Biochemist: A tryptophan on one of the target's helices meets both helices of our 63-residue minibinder. The target is a Zymomonas protein called Constituent protein, or possibly one domain of it.

The target sequence is MGLFIDAQNFDSLTHYDGLLKAVALWLEREDLGDEIPYFIQLAEARFRRLLVNPELEIEIPLPVAGVINLPDDFASVRLLSVSDFSGKQSILQVSPENFQQYKANGNHKPIFAIIAGQLWISPLSTTETQIALTYLASLPSLSLERQSNWLLTAHPDIYLFGSLLQAEFFGWNDSRLPVIKAALDEALDELNTAGLRKRYGAGPLIAPTPVSEAVRGAYRW

The starting binder is SRREREELRLFRKAIREMKAANRDYKRVFYESGDPEEIERAGEELGRRVMRAMRKYFRELAAL

Predicted starting complex, target first:
């Protein structure tokens, strides 16, 4: 039996569908409606160049396999761990050259390497152990399949205003753009301040002026 | 022109309302440990932002 889809349901602004609707409303341009996903993608490309945030560590489970594709948002490995009843232990990273040599010798401690964009593990237990990858991620792209990421969840205003600023490249020349840019610059400054408070607690803040100024300057178009 | 200044004033008013809504949301996001409270706050943020936008367009049409 089909369910009625309530057309009055409003998606949260912390979700991609809600972001699309908000951008469309503010844009007021039907001829640009199909371009909104590109505005978001262009904004994301700019965010990736300008945000330096080590809090993007992600831990995921991996299948028990000797060669594993890295996640789409993978930037660098932090650690690879094995969990069992006795606890969680990290696996030693080695160079690709040493990995091949250790594997060829056949009797070695657990190791991994990153080779040709893949994670290689040897030797590999096929028992009930759990393998987990902790890695530093780039900002993952939003889409119909990925409705949220950490930036949209924490700072939906950055996404909204950043996406609207991209409309200028598609012919949206609006006197409101300087107001939107000022709002975005303020939101980015708030993000950098909030990240520092999380990292260093509630005590005196380390002055992050060089990082904050670089982020603000990079948004000057 | 006078009309253009009034239009921009209405837009700035809408932006201030959106900033207040975002500030309230960020407070909940950073201070709450309850995922359900954060989800409710996200939904309320969306309602407040869309209300501010609709209000802006109503006022703009009345100029």
């Amino acid at each position: 039996m089909g369910l009625f889809i309530d057309a009055q349901n409003f998606d949260s602004l912390t979700h991609y569908d809600g972001l699309l609707k908000a951008v469309a409303l503010w844009l007021e341009r039907e001829d640009l409606g199909d371009e909104i996903p590109y505005f978001i993608q262009l904004a994301e490309a700019r965010f990736r160049r300008l945000l330096v945030n080590p809090e993007l560590e992600i831990e995921i489970p991996l299948p028990v396999a000797g060669v594993i594709n890295l996640p789409d948002d993978f930037a660098s490995v932090r650690l690879l761990s094995v969990s069992d009843f006795s606890g969680k232990q990290s696996i030693l990273q080695v160079s690709p050259e040493n990995f091949q040599q250790y594997k060829a010798n056949g009797n070695h401690k657990p190791i991994f390497a990153i080779i040709a964009g893949q994670l290689w593990i040897s030797p590999l237990s096929t028992t009930e152990t759990q393998i987990a990858l902790t890695y530093l991620a780039s900002l993952p792209s939003l889409s119909l399949e990925r409705q949220s990421n950490w930036l949209l969840t924490a700072h939906p205003d950055i996404y909204l205003f950043g996406s609207l600023l991209q409309a200028e490249f598609f012919g949206w020349n609006d006197s409101r753009l300087p107001v939107i840019k000022a709002a975005l610059d303020e939101a980015l400054d708030e993000l950098n301040t909030a990240g520092l408070r999380k990292r260093y607690g509630a005590g005196p803040l380390i002055a992050p002026t060089p990082v904050s100024e670089a982020v603000r300057g990079a948004y000057r178009w | 022109s006078r009309r253009e200044r009034e239009e921009l004033r209405l837009f700035r008013k809408a932006i201030r309302e959106m900033k207040a809504a975002n500030r309230d949301y960020k407070r909940v996001f950073y201070e709450s440990g309850d995922p359900e409270e954060i989800e409710r706050a996200g939904e309320e943020l969306g309602r407040r932002v869309m209300r501010a936008m609709r209000k802006y367009f109503r006022e703009l049409a009345a100029l």

Structural biologist: That is target Trp26, surrounded by binder Phe11, Ala14, Met18, Met53 and Tyr56. Every structure and binding effect we discuss is computed, and none is measured.

Biochemist: What does Glu39Gly, in the binder's second helix, do in round one?

Structural biologist: Predicted affinity is essentially unchanged, so the starting design remains the parent, the best design so far. Glu39 only grazes target His15, and glycine makes no lasting contact. Binder Met53 also loses its contact with target Ala22. The glutamate appears to contribute little.

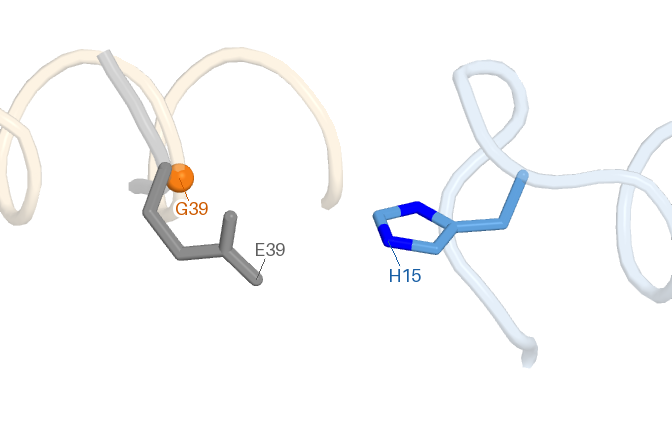
Glu39Gly beside target His15, with the old side chain in gray, the new residue in orange and target residues in blue. Here and below, any dashes link polar atoms that lie close in one sampled model; the text counts only contacts that most of the models share.

Biochemist: And Asn22Gln, in the first helix?

Structural biologist: It scores below the parent and is dropped. Asn22 rests against target Asp157, whereas the glutamine variant cannot be placed reliably. Glutamine keeps the amide but adds a methylene, so the extra reach may be a poor fit here.

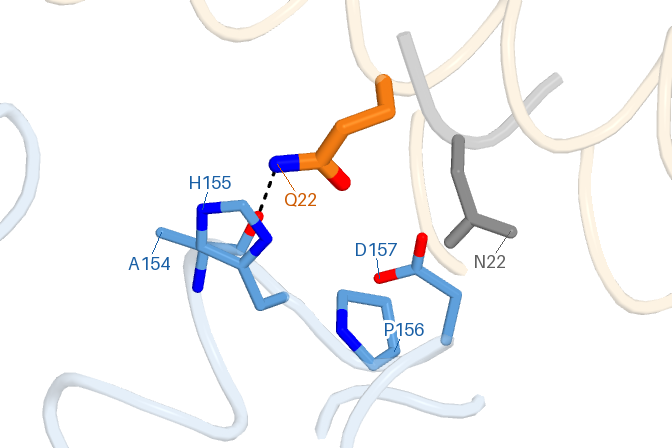
Asn22Gln with target Ala154, His155, Pro156 and Asp157.

Biochemist: How does Leu8Met, early in the first helix, compare?

Structural biologist: Predicted affinity increases, and this becomes the parent. Leucine brushes target Ser175 and Val179; methionine does likewise and also just reaches Arg176. Elsewhere, binder Phe57 loses contact with target Leu25. A flexible, unbranched chain may suit this edge, but such light contacts do not really explain the gain.

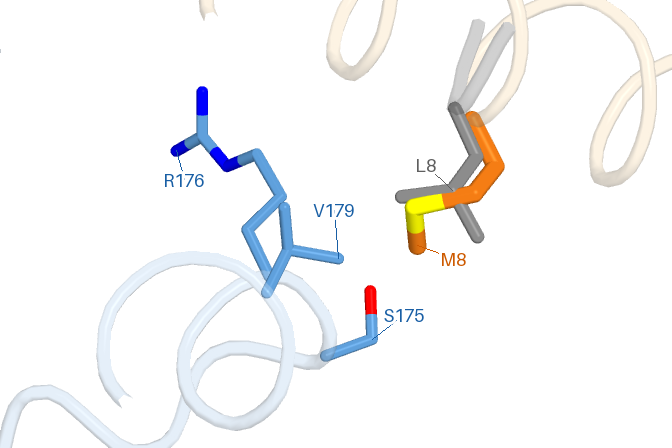
Leu8Met with target Ser175, Arg176 and Val179.

Biochemist: With Met8 in place, what about Phe11Leu, one turn along?

Structural biologist: That substitution is computed to be unfavorable, so Phe11 stays. Its ring lies against target Trp26, Arg176, Val179 and Ile180. With leucine, the binding arrangement is uncertain. Although still hydrophobic, leucine probably lacks the broad surface needed to span those residues.

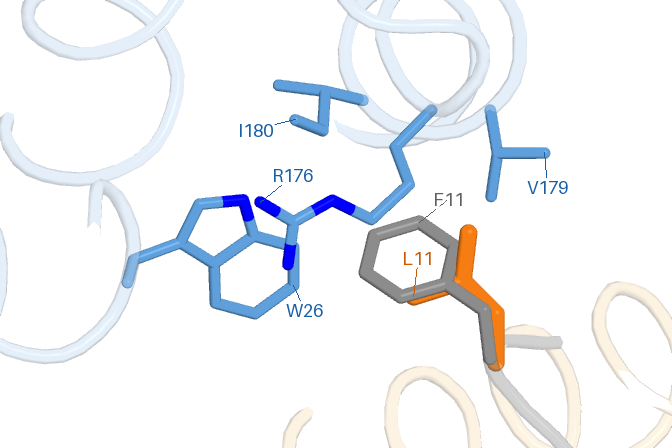
Phe11Leu with target Trp26, Arg176, Val179 and Ile180.

Biochemist: Round five is Tyr30His, near the end of that helix. How does it rank?

Structural biologist: Lower than the parent, which we keep. Tyr30 hydrogen-bonds to target His155 and contacts Ala194, Leu196 and Arg199. The histidine variant has no dependable placement. Histidine can also form hydrogen bonds, but its smaller ring may fall short of the same partners.

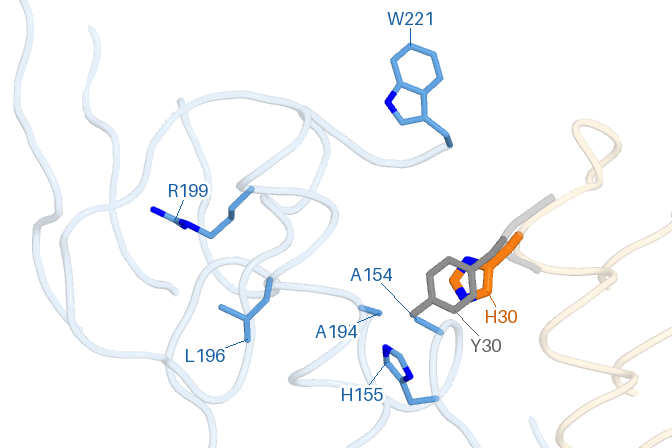
Tyr30His with target residues including His155, Ala194, Leu196 and Arg199.

Biochemist: What happens with Tyr56Phe, in the second helix?

Structural biologist: Predicted binding is weaker, and tyrosine is retained. In this parent it hydrogen-bonds to target Arg176. Phenylalanine lacks the hydroxyl, a plausible cause of the decline, though the variant's position on the target is too uncertain to confirm that.

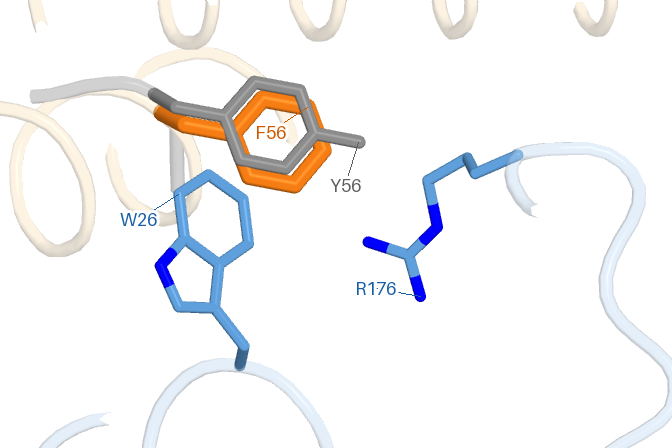
Tyr56Phe with target Trp26 and Arg176.

Biochemist: And Met53Phe, a turn earlier?

Structural biologist: Predicted affinity decreases, so the parent stands. Met53 nestles against target Leu25 and Trp26, while the phenylalanine variant yields no trustworthy complex. The patch is hydrophobic, but a rigid aromatic ring may be too bulky for it.

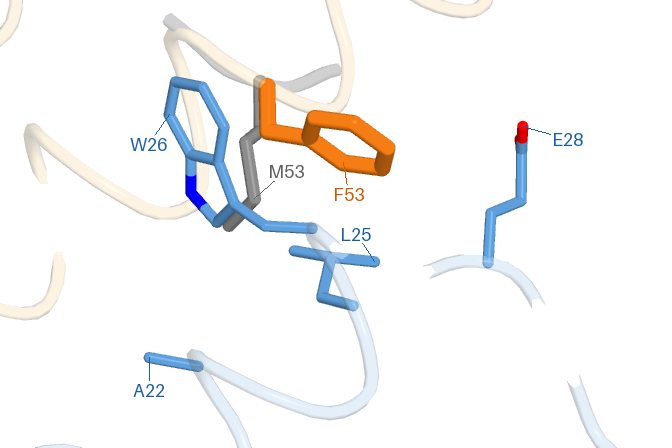
Met53Phe with target Ala22, Leu25, Trp26 and Glu28.

Biochemist: Back in the first helix, how does Phe29Val fare?

Structural biologist: It scores far below the parent and is discarded. Phe29 covers target Thr153, Ala154, Leu196 and Arg199, and its backbone hydrogen-bonds to Arg199. No reliable contacts can be assigned for valine. It offers much less surface and is less suited to a helix, and either could matter.

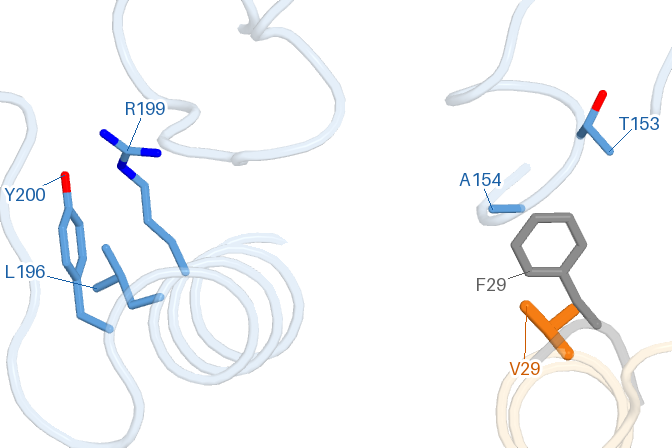
Phe29Val with target Thr153, Ala154, Leu196, Arg199 and Tyr200.

Biochemist: Round nine returns to binder position 8 with Met8Glu. What is the result?

Structural biologist: The variant ranks lower, so Met8 carries on. Methionine lightly touches target Ser175, Arg176 and Val179; with glutamate, the binder's placement is unclear. One might expect a salt bridge to the arginine, but a nearby opposite charge is no guarantee. Since leucine and glutamate both trail methionine, this spot may prefer a chain that is both flexible and nonpolar.

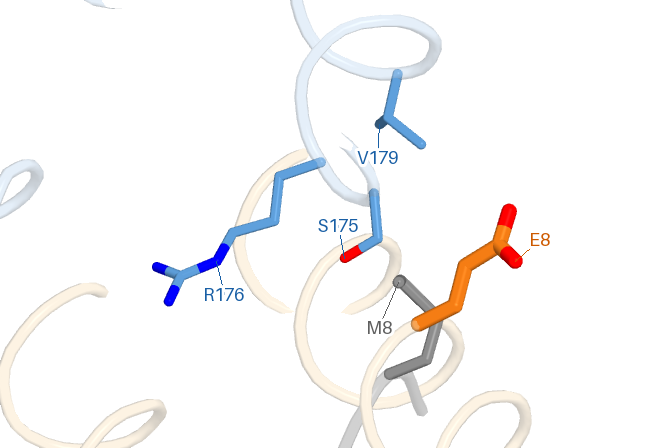
Met8Glu with target Ser175, Arg176 and Val179.

Biochemist: What about Gly46Leu, in the middle of the second helix?

Structural biologist: Predicted binding is much stronger, making this the new parent. Glycine has no persistent contact, whereas leucine reaches target Asp11, Ser12 and Leu13 in a loop and Gly18 in a helix. It probably fills vacant space, and replacing glycine may also steady the binder's helix.

Elsewhere, binder Ile15 now meets target Trp26, while binder Asn22 and Lys26 gain hydrogen bonds to target Asp157 and His155, respectively. Binder Tyr30 loses target Ala194, and binder Val49 loses target Leu13. The benefit may therefore involve a wider adjustment of the interface.

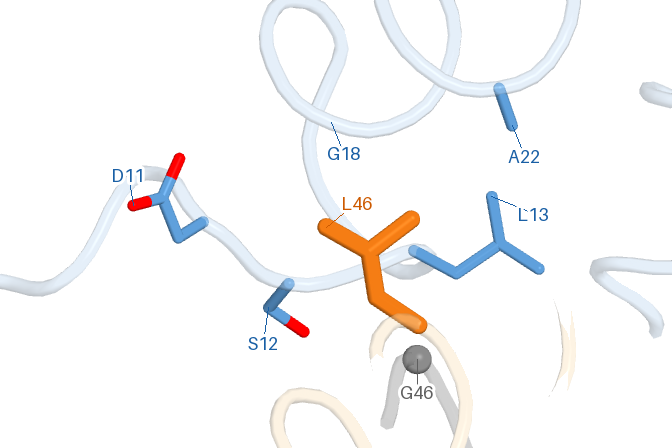
Gly46Leu with target Asp11, Ser12, Leu13, Gly18 and Ala22.

Biochemist: On the parent carrying Met8 and Leu46, what does Met53Ile do?

Structural biologist: Predicted affinity increases sharply, and the substitution is carried forward. Isoleucine touches the same target residues as methionine, Leu25 and Trp26. Further away, binder Lys19 trades target Ala183 for Phe161, and binder Val49 trades target Trp26 for Leu160. Binder Asn22 adds a hydrogen bond to the backbone of target Asp157, and binder Ile15 loses target Trp26.

The local contacts alone do not explain so large a gain. A compact aliphatic chain may let the helices seat better, which would also fit the decline with phenylalanine on the earlier parent.

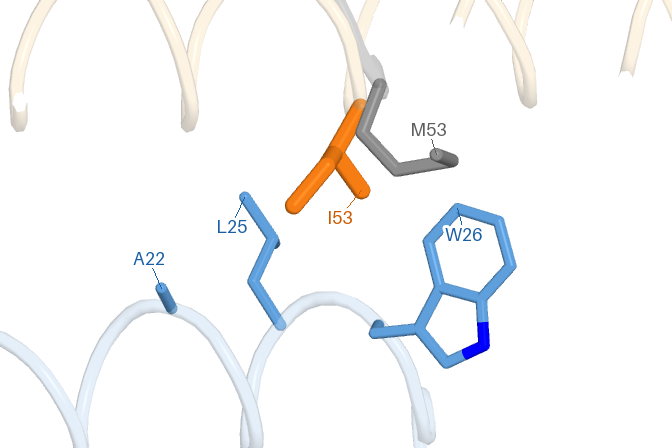
Met53Ile with target Ala22, Leu25 and Trp26.

Biochemist: How does Phe29Tyr compare with that parent?

Structural biologist: It scores about level, and Phe29 stays. Both rings sit against target Thr153 and Ala154, with no evident benefit from the hydroxyl. Together with the valine result, this suggests that the aromatic ring is what counts.

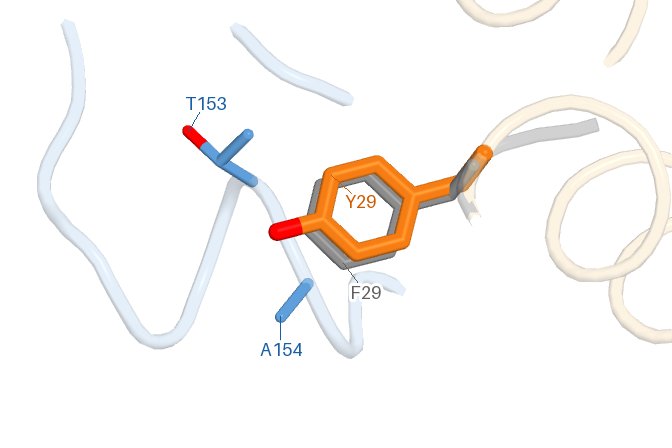
Phe29Tyr with target Thr153 and Ala154.

Biochemist: Round thirteen repeats Tyr56Phe, now alongside Leu46 and Ile53. What happens?

Structural biologist: It is computed to be strongly unfavorable and is again dropped. Tyr56 lies against target Trp26 and hydrogen-bonds to Arg176, but phenylalanine holds no stable contact and the binder shifts. Binder Met18 leaves target Trp26, and the hydrogen bonds from binder Asn22 to target Asp157 and from binder Lys26 to target His155 disappear. The hydroxyl seems to help position the whole binder.

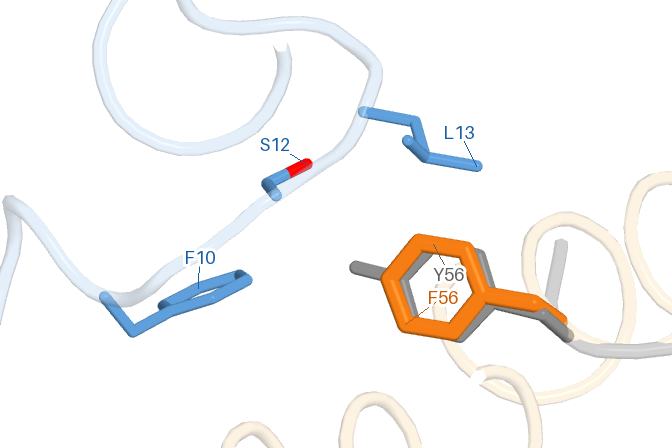
Tyr56Phe, with the old binder overlaid on the new pose, and target Phe10, Ser12 and Leu13.

Biochemist: And Asn22Asp, in the first helix?

Structural biologist: Predicted binding is far weaker, so we keep asparagine. Asn22 now hydrogen-bonds to both the side chain and the backbone of target Asp157. The aspartate variant finds no convincing placement. Aspartate is nearly the same size, but it removes the amide donor and would put two negative charges together. Given the glutamine result, both length and chemistry appear to matter.

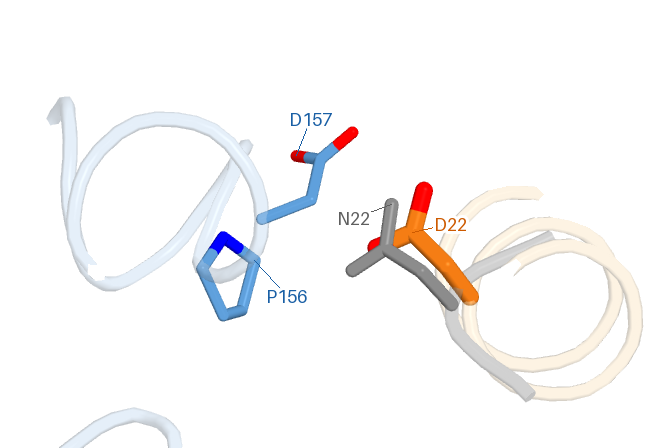
Asn22Asp with target Pro156 and Asp157.

Biochemist: What does Glu43Tyr do in the second helix?

Structural biologist: It ranks far lower and is not adopted. Glutamate contacts target Ser12, while tyrosine reaches Phe10 and Asp11 as well. Those contacts do not explain the drop, but they show that touching more of the target need not improve predicted affinity.

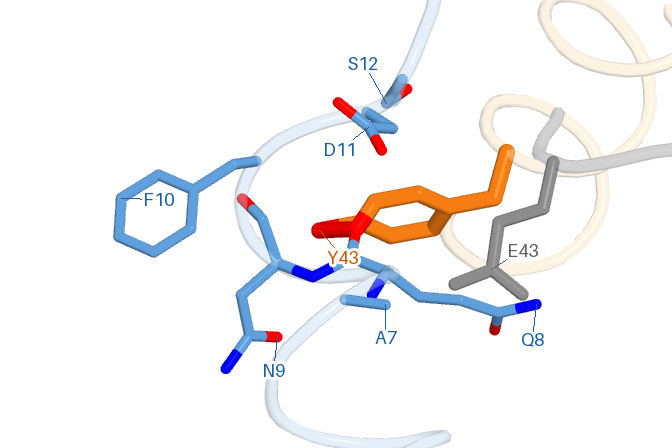
Glu43Tyr with target residues including Phe10, Asp11 and Ser12.

Biochemist: Which design is best overall?

Structural biologist: The one combining Leu8Met, Gly46Leu and Met53Ile. It ranks far higher than the start, and its interface is predicted with confidence.

Its sequence is SRREREEMRLFRKAIREMKAANRDYKRVFYESGDPEEIERAGEELLRRVMRAIRKYFRELAAL

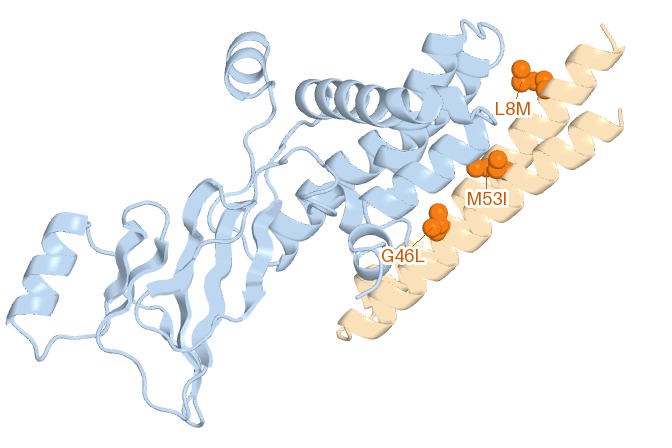
The whole final complex, with the target in pale blue, the binder in pale orange and the side chains that differ from the start as orange spheres.

Biochemist: So what does this target want from a binder?

Structural biologist: The predictions favor closely fitted hydrophobic side chains on both binder helices: aromatic Phe11 against target Trp26, Val179 and Ile180, compact Ile53 against target Leu25 and Trp26, and Leu46 beside the target's Asp11 to Leu13 loop. At the edges, they favor methionine at binder position 8, phenylalanine or tyrosine at 29, and tyrosine over histidine at 30.

They also favor specific polar partners, with binder Asn22 bonding to target Asp157 and binder Tyr56 to target Arg176. Modelled salt bridges link binder Lys19 to target Glu186 and binder Lys26 to target Asp157 and Glu190, though no round tests those lysines.

On the binder, the predictions argue against shrinking the aromatic side chains at 11 and 29, lengthening or charging Asn22, and removing the Tyr56 hydroxyl. They likewise disfavor glutamate at 8, tyrosine at 43 and phenylalanine at 53.